# Side-chain changes in a minibinder against a Clostridium BMC domain-containing protein

Target, a BMC domain-containing protein from Clostridium: MVKLESFALGLIETIGLVAGIEAADAAVKSSNVEVIGYENSKGGTVVVKIKGDVGAVKAAIQAASASAALVNKVVSTSIIPRPNCELKNIIFAKNKATTSLESKKKLIK

Starting minibinder, 81 residues: QIKEKIRALIIELMEERAKNGGAGFRAFQKSPPPEIEVKDLDQLIRELKIAVKKMKKESPENAKIYKKFYEKMKEVKEENN

Here is the predicted structure of the unmutated complex.
Amino acid sequence: MVKLESFALGLIETIGLVAGIEAADAAVKSSNVEVIGYENSKGGTVVVKIKGDVGAVKAAIQAASASAALVNKVVSTSIIPRPNCELKNIIFAKNKATTSLESKKKLIK
Amino acid sequence: QIKEKIRALIIELMEERAKNGGAGFRAFQKSPPPEIEVKDLDQLIRELKIAVKKMKKESPENAKIYKKFYEKMKEVKEENN
Repeated sequence: MVKLESFALGLIETIGLVAGIEAADAAVKSSNVEVIGYENSKGGTVVVKIKGDVGAVKAAIQAASASAALVNKVVSTSIIPRPNCELKNIIFAKNKATTSLESKKKLIK
Repeated sequence: QIKEKIRALIIELMEERAKNGGAGFRAFQKSPPPEIEVKDLDQLIRELKIAVKKMKKESPENAKIYKKFYEKMKEVKEENN
């Protein structure tokens, strides 16, 4: 059961997808965190999103940064210890119910 | 068409990397990967080449995966030249 108020959000911005993949792998191997997705930023970087307890997220970001640096640059990292409801809705909703249903029907048909 | 091939290869790459990762890393398979356009293919190929070189000592298994997909992405580029 997911606690809505008890997770921190970690963001690791890397140059390139491969550095992002290595960051995500290191994060989950080092701490009890979950990768919740990626996004492309406006500058063409990849942002890896993780969640977990704030201490776990902090440790995960440190390990992720070290591993990503072996491949490419880490542009930035951020921790949001208690993301508000609007941010959680954006991160988890992702229009999956509405967009997925409507977009897939159009593409398939 | 080339965008779909690149996306399929990225998904395959992430699945193979997930075999060496933890359970939380497998959650990648539930989220769409970043979209990569044709002109970004050169950057991806360069990143894969760099990763092979830098990870050869530290993670030979991962270096092999990246080399496999480096070669596959180059084939996609050649087919669409």

The site centres on a target helix carrying hydrophobic Leu17, Val18 and Ile21 and acidic Glu22 and Asp25, beside a strand bearing Tyr38. All structures and binding effects here are computed predictions, not experimental findings.

Each variant is compared with the working design, the best so far, and its changes carry forward only where stated. Residues belong to the binder unless marked as the target's.

## Variant 1

The predicted outcome for Leu13 to Arg, Phe28 to Tyr and Glu47 to Gln is a large loss against the starting design. Originally, Leu13 rests on target Ile21, Phe28 lies against target Ala24, Val35 and Tyr38, and Glu47 hydrogen-bonds to the backbone of target Leu17. The variant cannot be placed reliably, so the cause is unresolved.

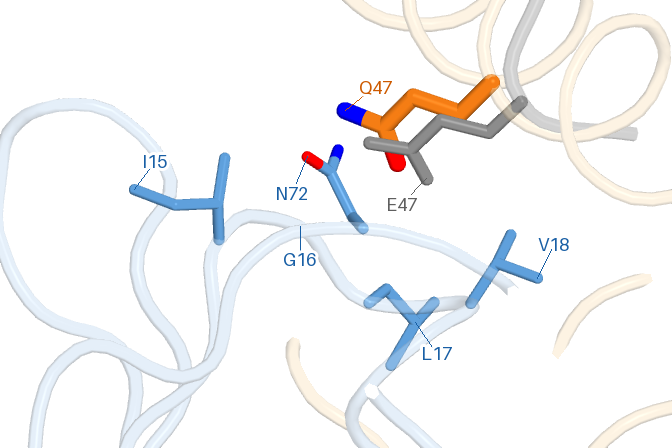
Glu47 to Gln near target Gly16, Leu17 and Val18, with the old side chain gray, the new one orange and target residues blue. These views use one predicted model apiece and draw its polar contacts as dashes; a bond that most other predictions lack is treated as absent in the text.

## Variant 2

After Gly24 to His, Lys54 to Phe and Tyr66 to Glu, predicted affinity is far lower. No dependable binding arrangement emerges. Tyr66 originally contacts target Val18 and hydrogen-bonds to target Glu22, which a glutamate might repel. Histidine may also crowd the space beside Gly24.

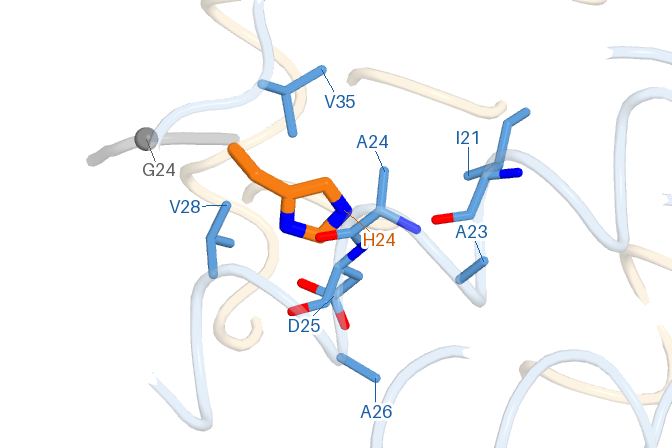
Gly24 to His, overlaid on the earlier design's pose, near target Ala24, Val28 and Val35.

## Variant 3

Ser31 to Trp, Glu47 to Ser and Met55 to Arg register a drop in computed affinity. The binder shifts, and Trp31 gains contact with target Ile36 and Asn95, but the short Ser47 loses the bond to target Leu17. Arg55 forms salt bridges with target Glu22 and Asp25, yet approaches the like-charged target Lys29. These costs may outweigh the gains.

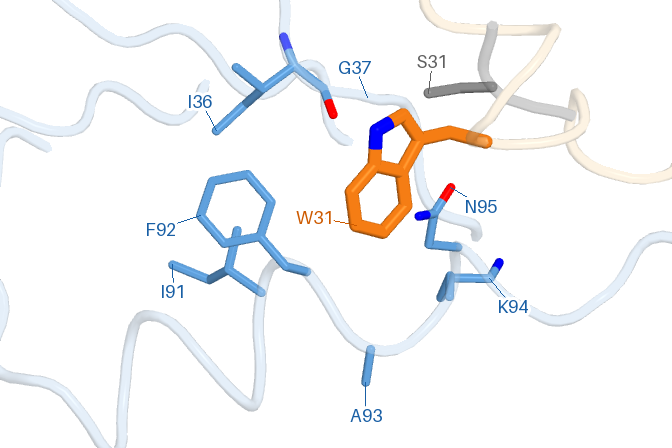
Ser31 to Trp near target Ile36, Gly37 and Asn95.

## Variant 4

For Ser31 to Gln, Lys39 to Ser and Met55 to His, the predicted verdict is an improved binder. Where Ser31 only grazes target Gly37, the longer Gln31 lies along the strand and hydrogen-bonds to the backbone of target Tyr38. His55 keeps methionine's contact with target Glu22 and adds a hydrogen bond, plausibly suiting the acid better. Position 39 makes no lasting contact. All three changes enter the working design.

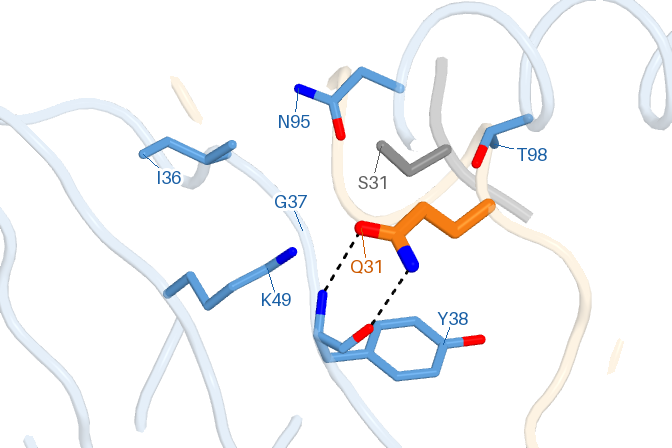
Ser31 to Gln near target Gly37 and Tyr38.

## Variant 5

Checked in silico, Gly22 to Pro, Asp40 to Glu and Asn80 to His look like a wash. Proline, lacking an amide hydrogen, trades a backbone bond to target Asp25 for packing against target Val28 and Lys29. Glu40 reaches the backbone of target Gly44, while position 80 stays outside the interface. Gains and losses may cancel.

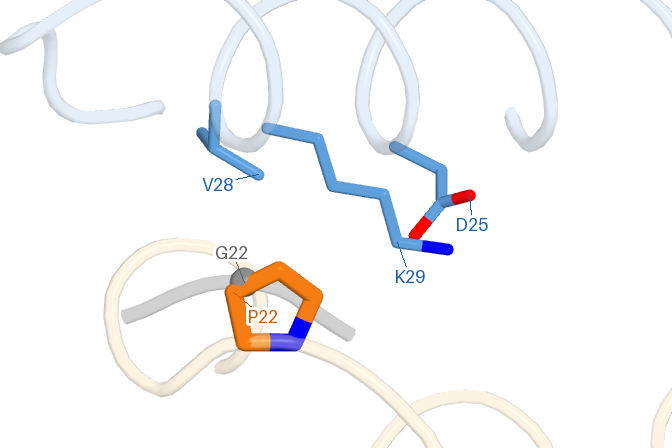
Gly22 to Pro near target Asp25, Val28 and Lys29.

## Variant 6

After Arg17 to Gln, Glu35 to Gln and Tyr66 to His, the binder is expected to lose affinity. Neutral Gln17 gives up the salt bridges to target Glu22 and Asp25. His66 still hydrogen-bonds to target Glu22 but loses tyrosine's packing. Either could account for the decline, whereas position 35 keeps its backbone bond to target Asn40.

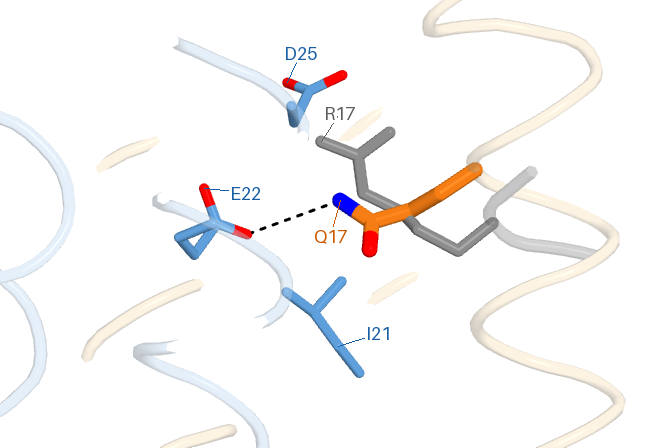
Arg17 to Gln near target Ile21, Glu22 and Asp25.

## Variant 7

The modelled outcome for Ile11 to Gln, Met14 to Thr and Lys54 to Leu is about even. Position 11 has no stable contact, and position 14 switches from target Tyr38 to target Ile21. Leu54 keeps touching target Leu70 but loses lysine's bonds to target Glu22 and Ser67, suggesting that these are dispensable.

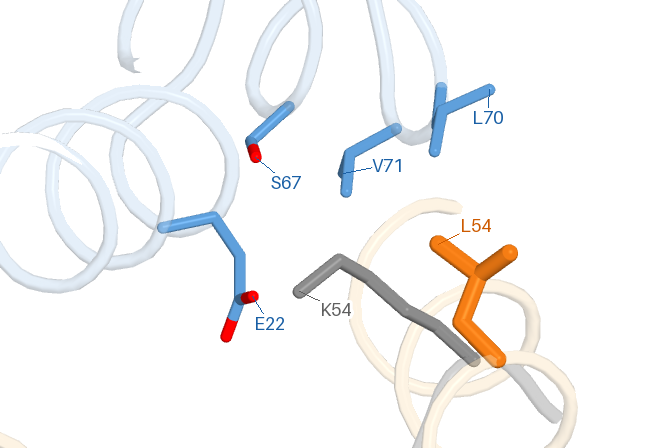
Lys54 to Leu near target Glu22, Ser67 and Leu70.

## Variant 8

After Arg7 to Thr, Gly22 to Pro and Pro34 to Ser, predicted affinity is about the same. Position 7 lies outside the interface, and Pro22 repeats its earlier trade. Ser34 abandons proline's contacts with target Leu17 and Tyr38, a loss perhaps offset by Leu13 settling against target Ile21.

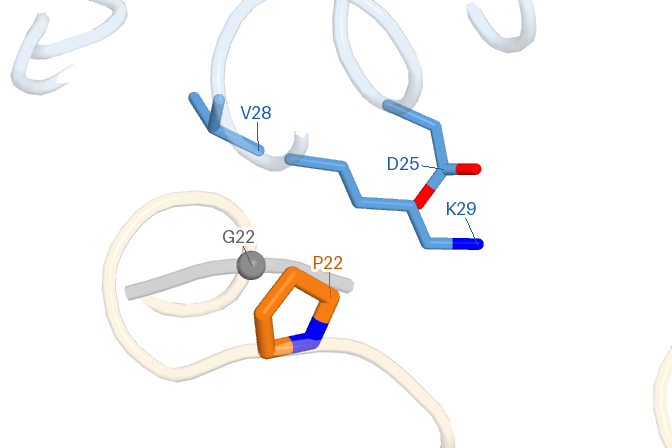
Gly22 to Pro beside target Asp25, Val28 and Lys29.

## Variant 9

Gly21 to Ser, Gly22 to Pro and Pro34 to Phe register a rise in computed affinity. Ser21 adds a hydrogen bond to target Asp25, while Pro22 loses glycine's bond to it. Phe34 retains contact with target Leu17 and Tyr38 and extends to target Asn40 and Val46. The larger ring probably covers this patch better, although its contribution is not isolated. All three changes join the working design.

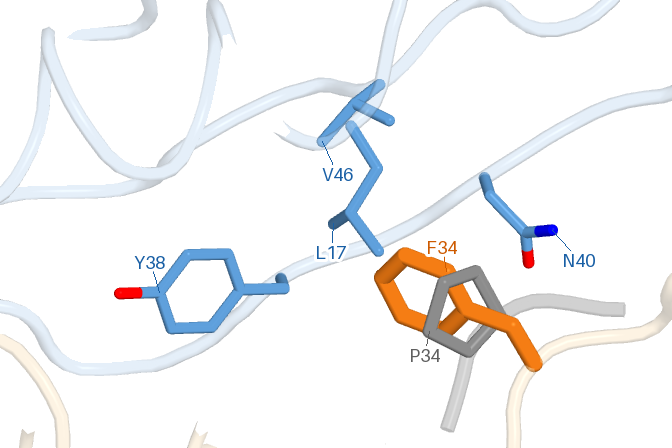
Pro34 to Phe near target Leu17, Tyr38, Asn40 and Val46.

## Variant 10

For Ile10 to Thr, Gln43 to Glu and Lys54 to Leu, the predicted verdict is an equivalent binder. Although the binder shifts, Thr10 still meets target Leu17. Glu43 exchanges contact with target Gly16 for a hydrogen bond to target Asn72, and Leu54 again sheds lysine's polar bonds.

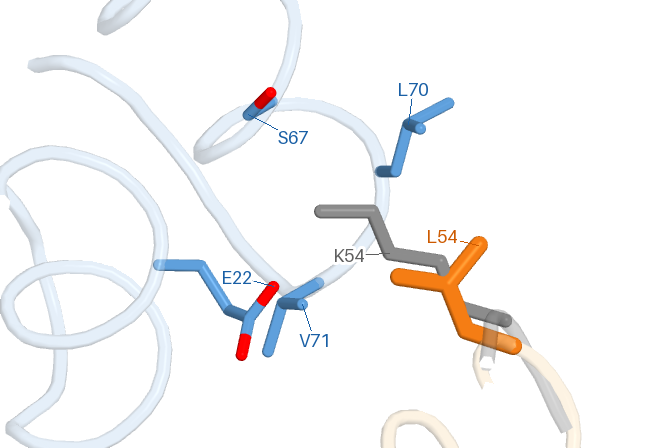
Lys54 to Leu beside target Glu22, Ser67, Leu70 and Val71.

## Variant 11

Checked in silico, Gln31 to Tyr, Glu47 to Ile and Leu48 to Arg look like a severe downgrade. The variant has no reliable placement. In the working design, Glu47 hydrogen-bonds to the backbone of target Leu17, Val18 and Ala19, at a helix start where exposed amides suit a carboxylate. An isoleucine side chain cannot make these bonds, and Arg48 would probably put charge against hydrophobic target Val18.

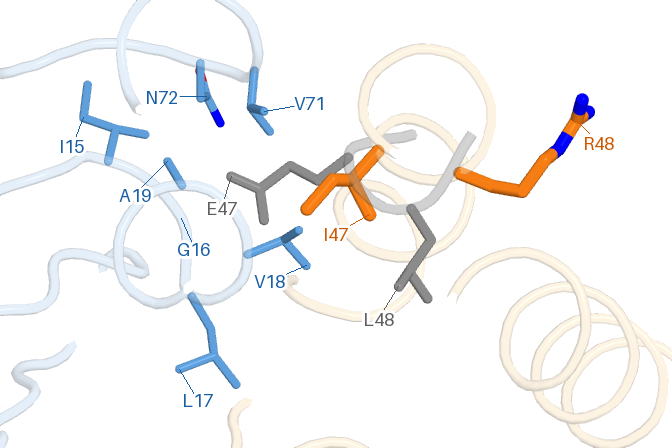
Glu47 to Ile and Leu48 to Arg, overlaid on the earlier design's pose, near target Leu17, Val18 and Ala19.

## Variant 12

After Lys30 to Asn, Glu35 to Thr and Glu47 to Met, the binder is expected to show a large loss in affinity. Met47 still sits against target Val18, Val71 and Asn72 but makes none of glutamate's hydrogen bonds, suggesting that packing alone is insufficient. Position 30 is peripheral, though Thr35's lost backbone bond to target Asn40 may contribute.

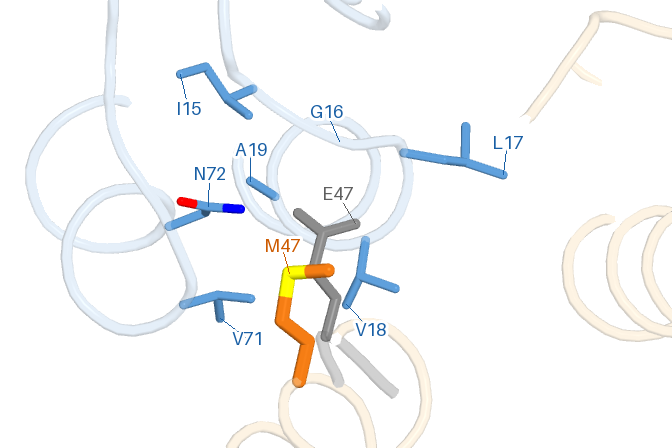
Glu47 to Met near target Leu17, Val18, Ala19 and Asn72.

## Variant 13

The predicted outcome for Phe28 to Met, Gln29 to Ala and Phe34 to Pro is a loss. Met28 keeps contact with target Tyr38 and adds target Ile21 and Ala24, while position 29 remains uninvolved. Pro34 no longer reaches target Val46, and Gly24 and Glu35 lose backbone bonds to the target strand. This fits a benefit from Phe34 without proving it.

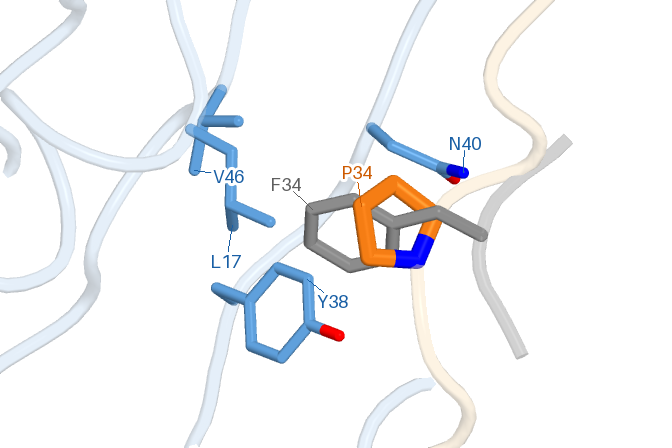
Phe34 to Pro near target Leu17, Tyr38, Asn40 and Val46.

## Variant 14

After Ala27 to Gly, Leu48 to Met and Asn62 to Leu, modelled affinity is essentially unchanged. Gly27 loosens the contact with target Ile36, and position 62 remains marginal. Met48 covers target Val18 as leucine does, so another sizeable hydrophobic side chain apparently serves there.

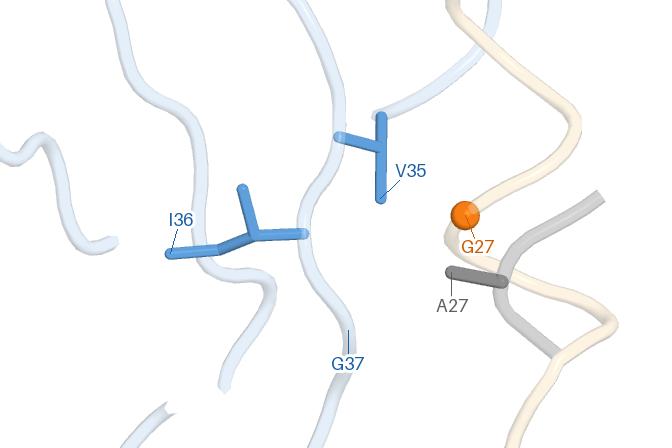
Ala27 to Gly near target Val35, Ile36 and Gly37.

## Variant 15

Gln43 to His, Asn62 to Ala and Tyr66 to Phe register a steep drop in computed affinity. Without the hydroxyl, Phe66 touches target Glu22 but cannot hydrogen-bond to it, and it also leaves target Ile21. This is a plausible cause, although His43 also loses contact with target Gly16, and Ala62 no longer brushes target Asp25 and Lys29.

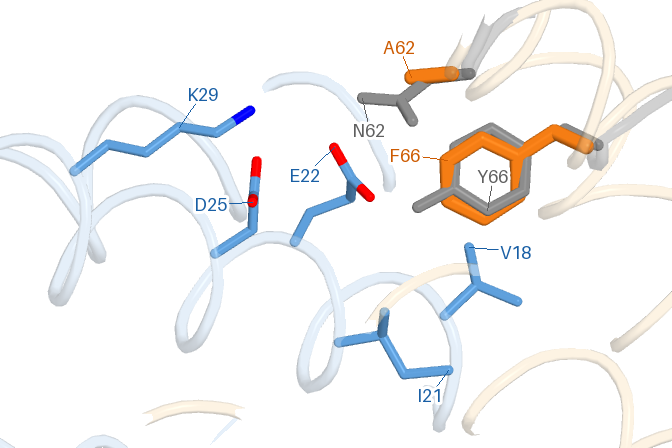
Tyr66 to Phe and Asn62 to Ala near target Ile21, Glu22, Asp25 and Lys29.

## Variant 16

For Glu35 to Met, Gln43 to Lys and Glu47 to Lys, the predicted verdict is a greatly impaired binder. The binder shifts, and Lys47 bonds to the backbone of target Val71 instead of the helix start, where positive charge is probably unwelcome. Met35 loses the bond to target Asn40, and Lys43 leaves target Gly16.

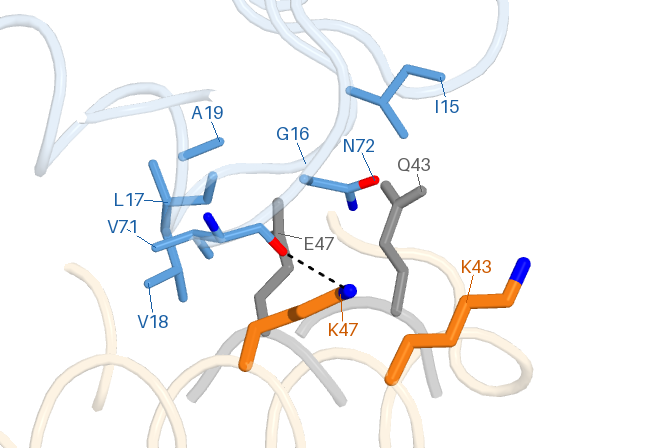
Glu47 to Lys and Gln43 to Lys near target Gly16, Val18, Val71 and Asn72.

## Variant 17

Checked in silico, Phe25 to Tyr, Ala27 to Arg and Leu48 to Thr look like a downgrade. As the binder repositions, Tyr25 moves from target Ile21 toward target Ala24 and Val28, Arg27 leaves target Ile36, and the small Thr48 scarcely reaches target Val18. Poorer hydrophobic coverage is a likely explanation.

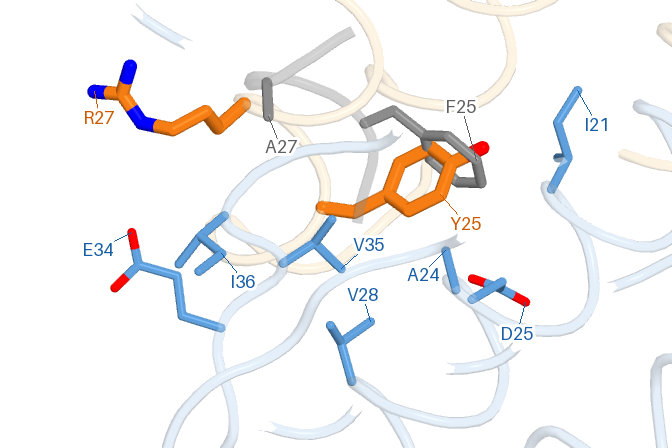
Phe25 to Tyr and Ala27 to Arg near target Ile21, Val28 and Ile36.

## What the target wants from a binder

The best design is variant 9, which includes the changes from variant 4 and is predicted to bind far better than the start, with a confidently modelled interface.

Final sequence: QIKEKIRALIIELMEERAKNSPAGFRAFQKQPPFEIEVSDLDQLIRELKIAVKKHKKESPENAKIYKKFYEKMKEVKEENN

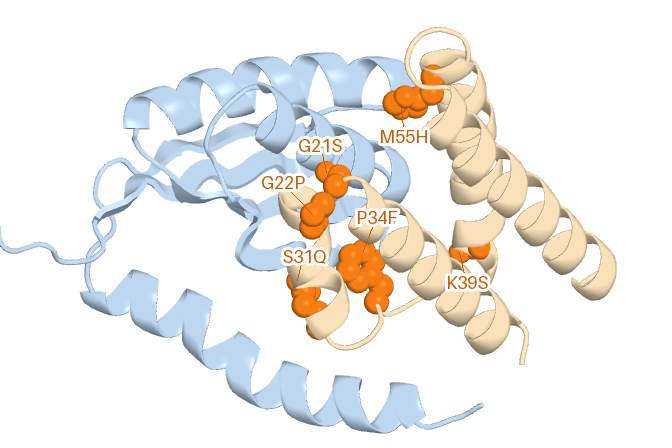
The final complex, with the target pale blue, the binder pale orange and side chains that differ from the start as orange spheres.

Because changes come in groups, individual preferences remain inferences. The predictions most consistently favor Glu47, whose carboxylate caps the target helix at Leu17 to Ala19, and Tyr66, which combines packing with a hydrogen bond to target Glu22. Every variant replacing either fares worse.

They also favor positive or hydrogen-bonding side chains facing target Glu22 and Asp25, supplied by Arg17, Ser21 and His55. Target Val18 appears to need a sizeable hydrophobic partner such as leucine or methionine at position 48, and target Ile21 suits Phe25. Around target Tyr38, the favored combination is aromatic Phe28 and Phe34 with backbone-bonding Gln31.

Positions 10, 14 and 54 tolerate the replacements tried. The predictions argue against removing or reversing the charge at position 47, neutralizing Arg17, giving up Tyr66's hydroxyl or packing, and placing charged or small polar side chains at position 48.